# Recognition of a bacterial response regulator by a nanobody

The target is a bacterial response regulator: MKKILVVEDDPVNQMILMDFLAANGYQTIAAASGPEGIEQFDKTGPDLCLVDVQLPRKNGFELVREIKSRGTSTPVLLMSAVYTDQDQSTRTVQLGTLADGYLTKPFDLVYLLAQVRQLLGEASG

The starting nanobody, numbered sequentially rather than by an antibody scheme, is: QVQLQESGGGLVQPGGSLRLSCAASGSTSSIAVMGWYRQAPGKQREQVATISPLGRTLYADSVKGRFTISRDNAKNTVYLQMNSLKPEDTAVYYCNAYLLKRILDTTQSWGQGTQVTVSS

Computed backbone of the complex, before any changes:
Amino acid sequence: MKKILVVEDDPVNQMILMDFLAANGYQTIAAASGPEGIEQFDKTGPDLCLVDVQLPRKNGFELVREIKSRGTSTPVLLMSAVYTDQDQSTRTVQLGTLADGYLTKPFDLVYLLAQVRQLLGEASG
Amino acid sequence: QVQLQESGGGLVQPGGSLRLSCAASGSTSSIAVMGWYRQAPGKQREQVATISPLGRTLYADSVKGRFTISRDNAKNTVYLQMNSLKPEDTAVYYCNAYLLKRILDTTQSWGQGTQVTVSS
């Protein structure tokens, strides 16, 4: 059973995501901040991280950088509610070197599941 | 499209217990999570307890160990067992449901509220 670390500071959104992923056959681990996200990553060794860009004290881009600095191949899927035209080209370049994918809120939960499956190598057969 | 009906509020002495109930009706298949918020006079409404269909729970720090949220999925009803009540628990308690369509873009449905008063 694959483990997914969900890093989301909105506790209701976190609960909804945790329930959705668990109902689709994943073990889920929660973190509500960047520091907690790193702590849980090191403690649990997840197979995929789902990370909100807007986190207290350490934003999701910084969290992705710290996760990847551990020399891990663990896929990181970013979620963002903030998306500006000026940030698009900069975000695309940096996301292409760090994160393995991203979703712009609001997003389709079926699409989230497809991205998770693809990143975990669970292509539909 | 979701209607929420609360019951179980009242007056209780410090240290006492109350059990709140909230039944959901209407388009209940869209409910993602349900729970309780409370609002004391002159204060902002605050989250008290939330429960998911799979039984995940979330409690405010001020009520951990004293309050227990539970759910009867067949009846679309949530319960809040409130033990060791304190005067600072005095508030109007609102049932709340987060509605989740296919997209993670939730809207909330609220009950009318039930008064809980903890007074000697």

All structures and binding effects here are model predictions, and experiments might show otherwise.

## 1. Positions 32 and 50

Tyrosine in place of Ala32 in the binder's CDR1, together with arginine in place of Thr50 in CDR2, is predicted to stabilize the complex greatly. Ala32 touches only Ile16 on a target helix, whereas tyrosine also reaches Phe20 and Asp19, hydrogen-bonding to the latter. Arg50 keeps threonine's contact with the target's Met15 and adds Val12. Both swaps cover more of the helix, but neither can be credited alone. This design becomes the parent sequence, on which further swaps are made.

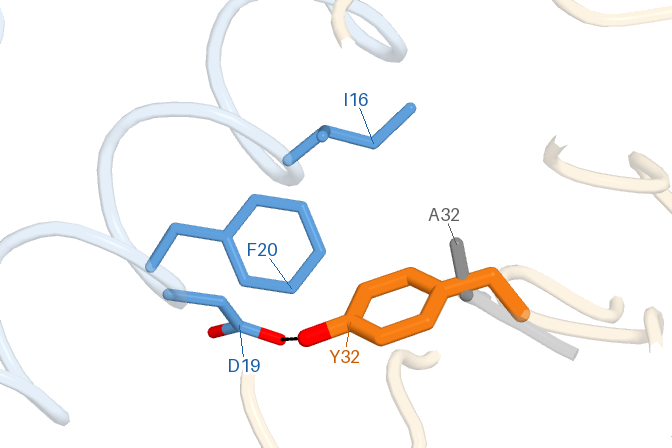
Tyrosine (orange) replaces Ala32 (gray) beside the target's Ile16, Asp19 and Phe20 (blue). The close-ups each come from a single predicted structure, whose polar contacts are dashed; the text counts only contacts that most of the models share.

## 2. Position 32

With arginine in place of Tyr32, the design comes out behind in the prediction. Tyrosine's contacts with the target's Ile16, Asp19 and Phe20 disappear, and arginine makes no steady ones, despite the acidic residue nearby. A long, charged side chain probably fits this partly hydrophobic patch poorly. Tyr32 stays.

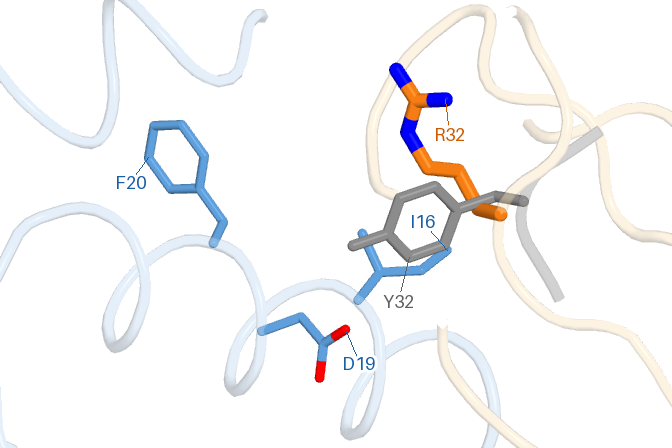
Arginine replaces Tyr32 near the target's Ile16, Asp19 and Phe20.

## 3. Positions 32 and 58

Alanine in place of Tyr32, combined with tyrosine in place of Leu58 in CDR2, is predicted to destabilize the complex. Alanine retains only the target's Ile16, while Tyr58 meets Pro11 just as leucine does, so the added bulk finds no new partner. This design cannot separate the two effects, and neither swap is kept.

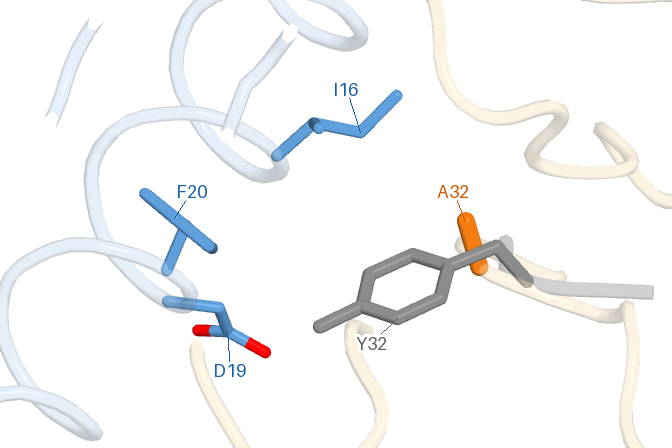
Alanine replaces Tyr32 near the target's Ile16, Asp19 and Phe20.

## 4. Position 98

Arginine in place of Tyr98 in CDR3 puts the design far behind in the prediction. The tyrosine rests against the target's Val12, a nonpolar contact that a charged group would plausibly upset. The variant has no reliable modelled pose, so its contacts are unknown, and it is dropped.

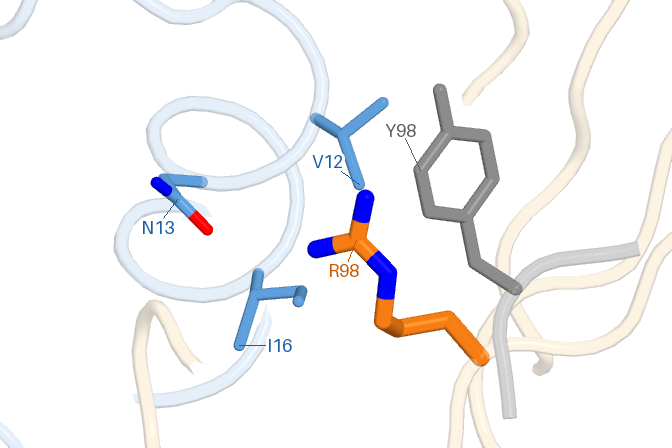
Arginine replaces Tyr98 near the target's Val12, Asn13 and Ile16.

## 5. Position 104

Valine in place of Leu104 in CDR3 is predicted to destabilize the complex severely. Leucine sits between the target's helix (Asn13, Leu17) and a loop (Lys105, Phe107). No dependable pose emerges with valine, which is presumably too short to fill that space. The parent sequence stands.

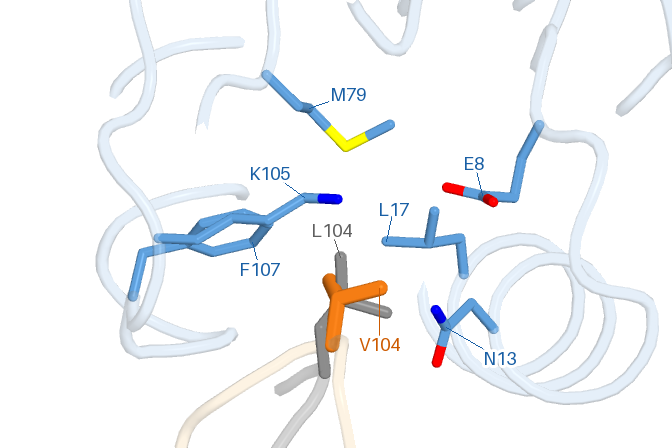
Valine replaces Leu104 among the target's Asn13, Leu17, Lys105 and Phe107.

## 6. Position 103

The design with tyrosine in place of Ile103 in CDR3 comes out far behind in the prediction. Isoleucine nestles against the target's Phe20, Phe107 and Leu109, forming a backbone hydrogen bond with Phe107. Tyrosine keeps that bond but leaves Phe20, reaching Asn13, Ile16 and Leu17 and hydrogen-bonding to Glu8. Meanwhile, the binder's Leu104 loses the target's Leu17 and Phe107, suggesting that the ring crowds out its neighbor. Ile103 is retained.

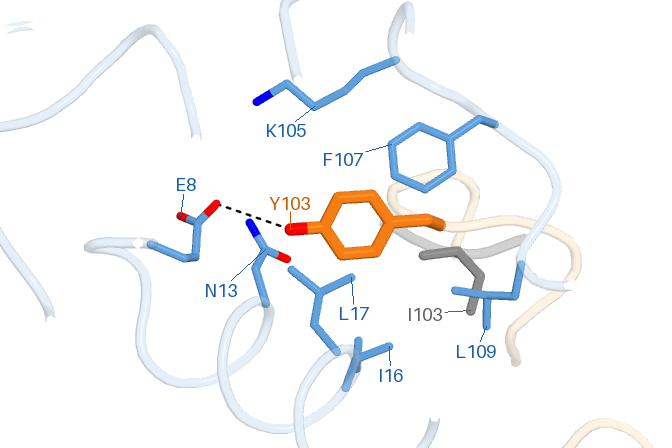
Tyrosine replaces Ile103 near the target's Glu8, Asn13, Ile16, Leu17, Phe107 and Leu109.

## 7. Position 106

A large destabilization is predicted for arginine in place of Thr106 in CDR3. Threonine only grazes the target's Ile16, and the variant cannot be placed with confidence. So slight a contact does not explain the result, although arginine may lack room or disturb the binder's loop. The swap is discarded.

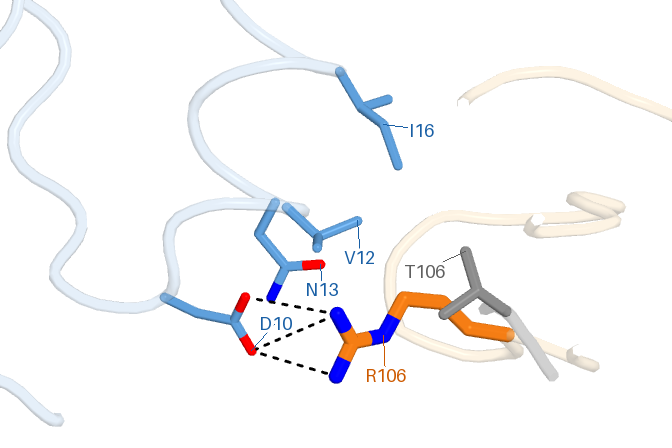
Arginine replaces Thr106 near the target's Asp10, Val12, Asn13 and Ile16.

## 8. Position 52

Threonine in place of Ser52 in CDR2 leaves the design far behind in the prediction. Serine lies against the target's Met15 and hydrogen-bonds to Asp19. Threonine also offers a hydroxyl, yet yields no trustworthy pose, perhaps because the site cannot admit its extra methyl group. Ser52 stays.

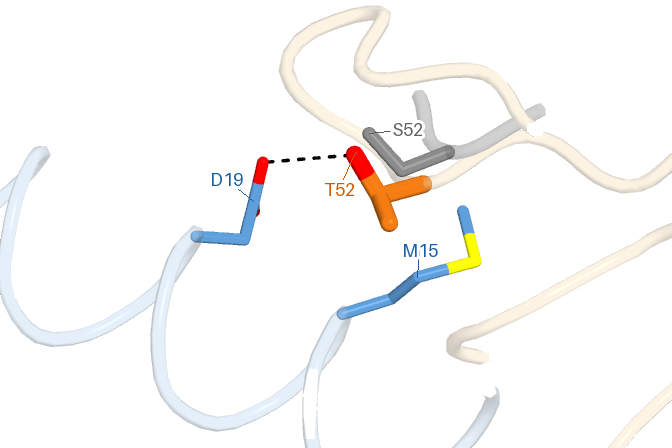
Threonine replaces Ser52 beside the target's Met15 and Asp19.

## 9. Position 33

Phenylalanine in place of Val33 in CDR1 is predicted to destabilize the complex markedly. Valine touches the target's Val12 and Met15, while phenylalanine meets Met15, Ile16 and Asp19 in a shifted pose. The binder's Arg50, Ser52 and Leu54 each lose a contact with the helix, though others form elsewhere. The ring appears too large for the original fit and is not kept.

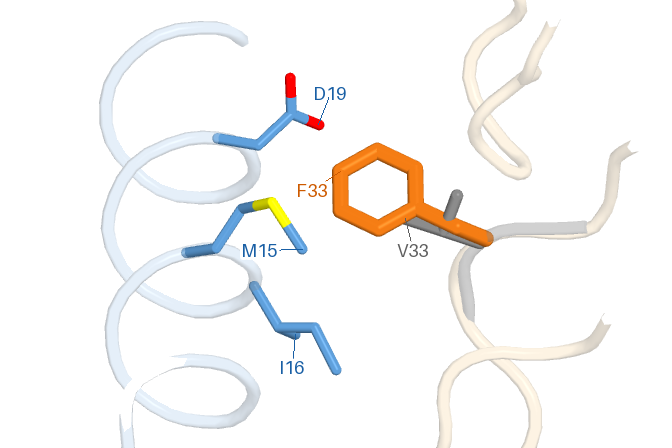
Phenylalanine replaces Val33 near the target's Met15, Ile16 and Asp19, with the old binder laid onto the new pose.

## 10. Position 100

With phenylalanine in place of Leu100 in CDR3, the design falls far behind in the prediction. Leucine covers the target's Ile16 and Phe20; phenylalanine trades Phe20 for Leu109. The binder's Leu104 also parts from the target's Asn13 and Leu17, so the flat ring may unsettle the surrounding packing. The parent sequence is unchanged.

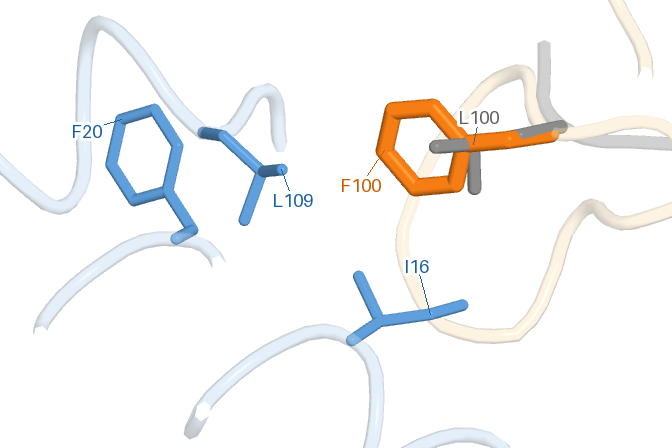
Phenylalanine replaces Leu100 near the target's Ile16, Phe20 and Leu109.

## 11. Position 58

Asparagine in place of Leu58 comes out ahead in the prediction. Leucine leans on the target's Pro11, whereas asparagine merely brushes Pro11 and Met15. The contacts offer no clear explanation, though a small polar group may suit this edge of the interface. Asn58 joins the parent sequence.

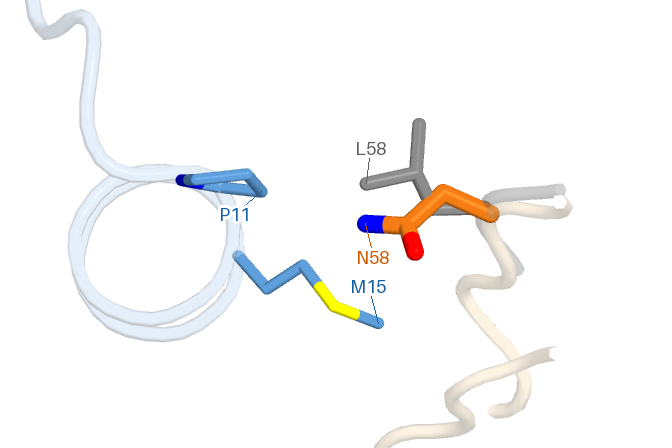
Asparagine replaces Leu58 near the target's Pro11 and Met15.

## 12. Positions 56 and 102

Histidine in place of Arg56 in CDR2, along with threonine in place of Arg102 in CDR3, is predicted to destabilize the complex greatly. Arg56 lies along the target's Met15 and Met18 and forms a salt bridge with Asp19; histidine contacts only Asp19, through a hydrogen bond and packing. Arg102 engages the target's Pro106 and Phe107 and forms a salt bridge with Asp108; threonine scarcely reaches Pro106. The binder's Ile103 also loses its backbone bond to the target's Phe107. Losing both salt bridges probably matters, but each swap's share is unknown. Both arginines remain.

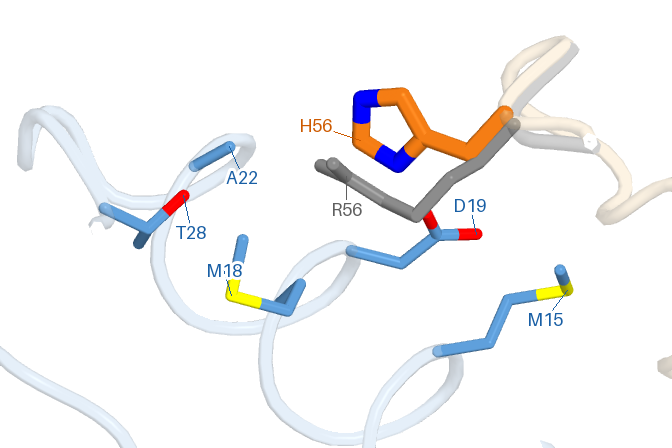
Histidine replaces Arg56 near the target's Met15, Met18 and Asp19.

## 13. Position 32

Alanine in place of Tyr32, this time alone, comes out about level in the prediction. It gives up the target's Asp19 and Phe20 and keeps Ile16, while a new hydrogen bond from the binder's Leu54 backbone to the target's Asp19 may compensate. Tyrosine thus seems dispensable here. That points toward Arg50 for the gain in design 1 and Tyr58 for the loss in design 3, although the backgrounds differ. The parent sequence keeps Tyr32.

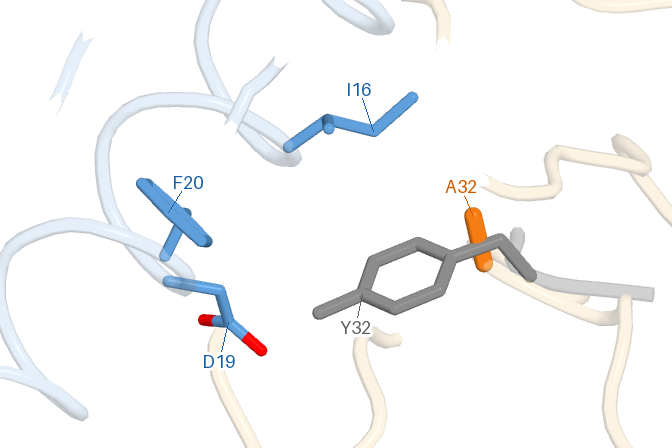
Alanine replaces Tyr32 beside the target's Ile16, Asp19 and Phe20.

## 14. Position 33

Leucine in place of Val33 is predicted to destabilize the complex. It preserves the contacts with the target's Val12 and Met15 and adds Ile16, so lost contacts are not the explanation. Together with design 9, this suggests a space sized for valine, which stays.

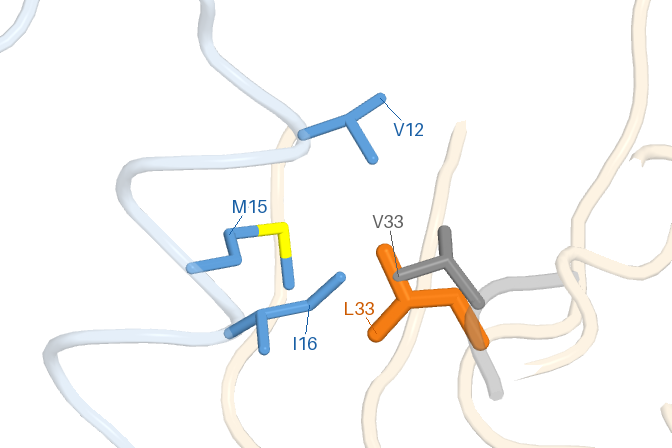
Leucine replaces Val33 against the target's Val12, Met15 and Ile16.

## 15. Positions 98 and 103

Methionine in place of Tyr98, paired with phenylalanine in place of Ile103, comes out behind in the prediction. Methionine keeps the target's Val12 and adds Ile16. Phenylalanine holds on to the target's Phe107 but abandons Phe20, Asp108 and Leu109 for Asn13, Ile16 and Leu17. This resembles the ring's placement in design 6, though either swap could be responsible. Neither is carried forward.

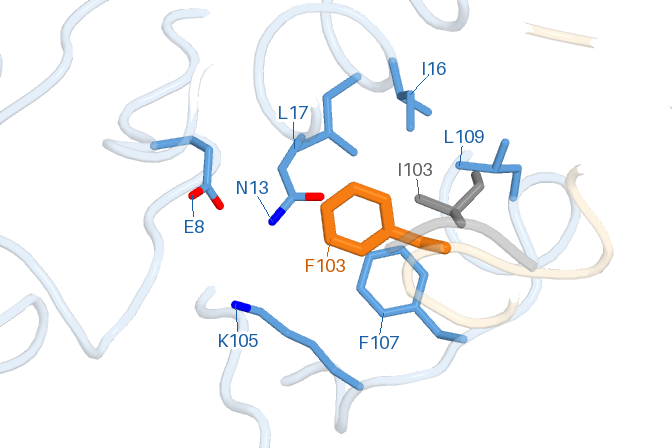
Phenylalanine replaces Ile103 near the target's Asn13, Ile16, Leu17, Phe107 and Leu109.

## 16. Position 104

Phenylalanine in place of Leu104 is predicted to stabilize the complex. The ring retains leucine's partners on the target (Asn13, Leu17, Lys105 and Phe107) and adds Pro106 and the strand residues Glu8 and Met79. It apparently fills the pocket between helix and loop more completely. Phe104 enters the parent sequence.

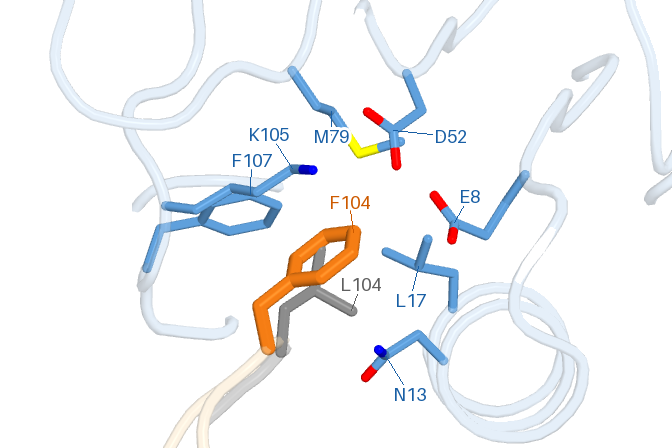
Phenylalanine replaces Leu104 among the target's Glu8, Asn13, Leu17, Met79, Lys105 and Phe107.

## 17. Position 104

Serine in place of Phe104 comes out far behind in the prediction. Of the ring's partners on the target, it keeps only Lys105 and Asn13, hydrogen-bonding to the latter. The binder's Tyr32, Leu100 and Ile103 all lose the target's Phe20 as well. A hydrogen bond seems a poor substitute for filling this pocket, and Phe104 stays.

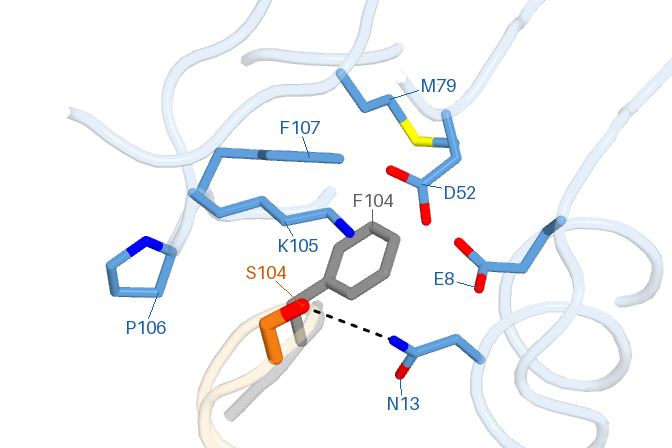
Serine replaces Phe104 near the target's Glu8, Asn13, Met79, Lys105 and Phe107.

## 18. Position 32

Threonine in place of Tyr32 leaves the predicted stability essentially unchanged. Like alanine, it touches only the target's Ile16, and the binder's Leu54 backbone again bonds to the target's Asp19. The position appears to accept uncharged side chains of quite different sizes. Tyr32 is retained.

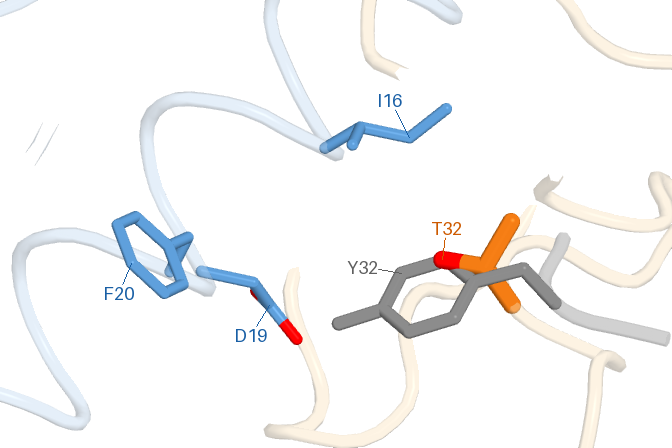
Threonine replaces Tyr32 near the target's Ile16, Asp19 and Phe20.

## What the target wants from a binder

Design 16 is the best overall, coming out far ahead of the start in the prediction with a confidently modelled interface. It carries Tyr32, Arg50, Asn58 and Phe104: QVQLQESGGGLVQPGGSLRLSCAASGSTSSIYVMGWYRQAPGKQREQVARISPLGRTNYADSVKGRFTISRDNAKNTVYLQMNSLKPEDTAVYYCNAYLLKRIFDTTQSWGQGTQVTVSS

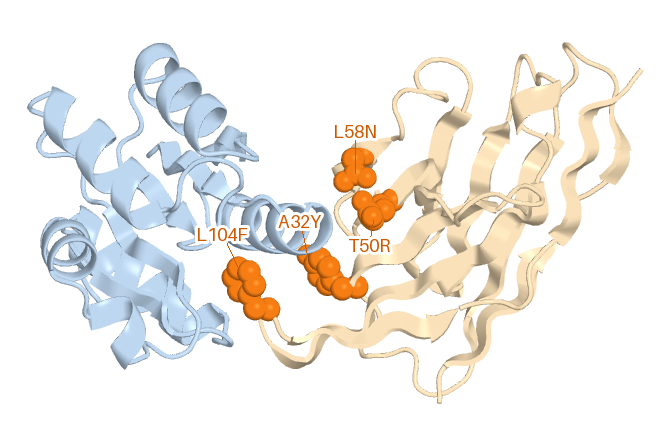
The final complex shows the target in pale blue, the binder in pale orange and the changed side chains as orange spheres.

In CDR3, the predictions favor a large hydrophobic side chain at 104, with phenylalanine ahead of leucine, and valine and serine far behind. Beside it, they favor the aliphatic Leu100 and Ile103, which meet the target's Phe20, with a backbone hydrogen bond joining Ile103 to the target's Phe107.

Along the target's helix, they favor a compact Val33 and a small, hydrogen-bonding Ser52, with Tyr98 against the target's Val12 and asparagine at the binder's peripheral position 58. Arg50, Arg56 and Arg102 are worth keeping, though none is tested alone. Position 32 accepts tyrosine, alanine or threonine.

The predictions argue against arginine at binder positions 32, 98 and 106, extra bulk at 33 and 52, and rings at 100 and 103. Added size is most clearly favored at 104, where the target appears to have a pocket to receive it.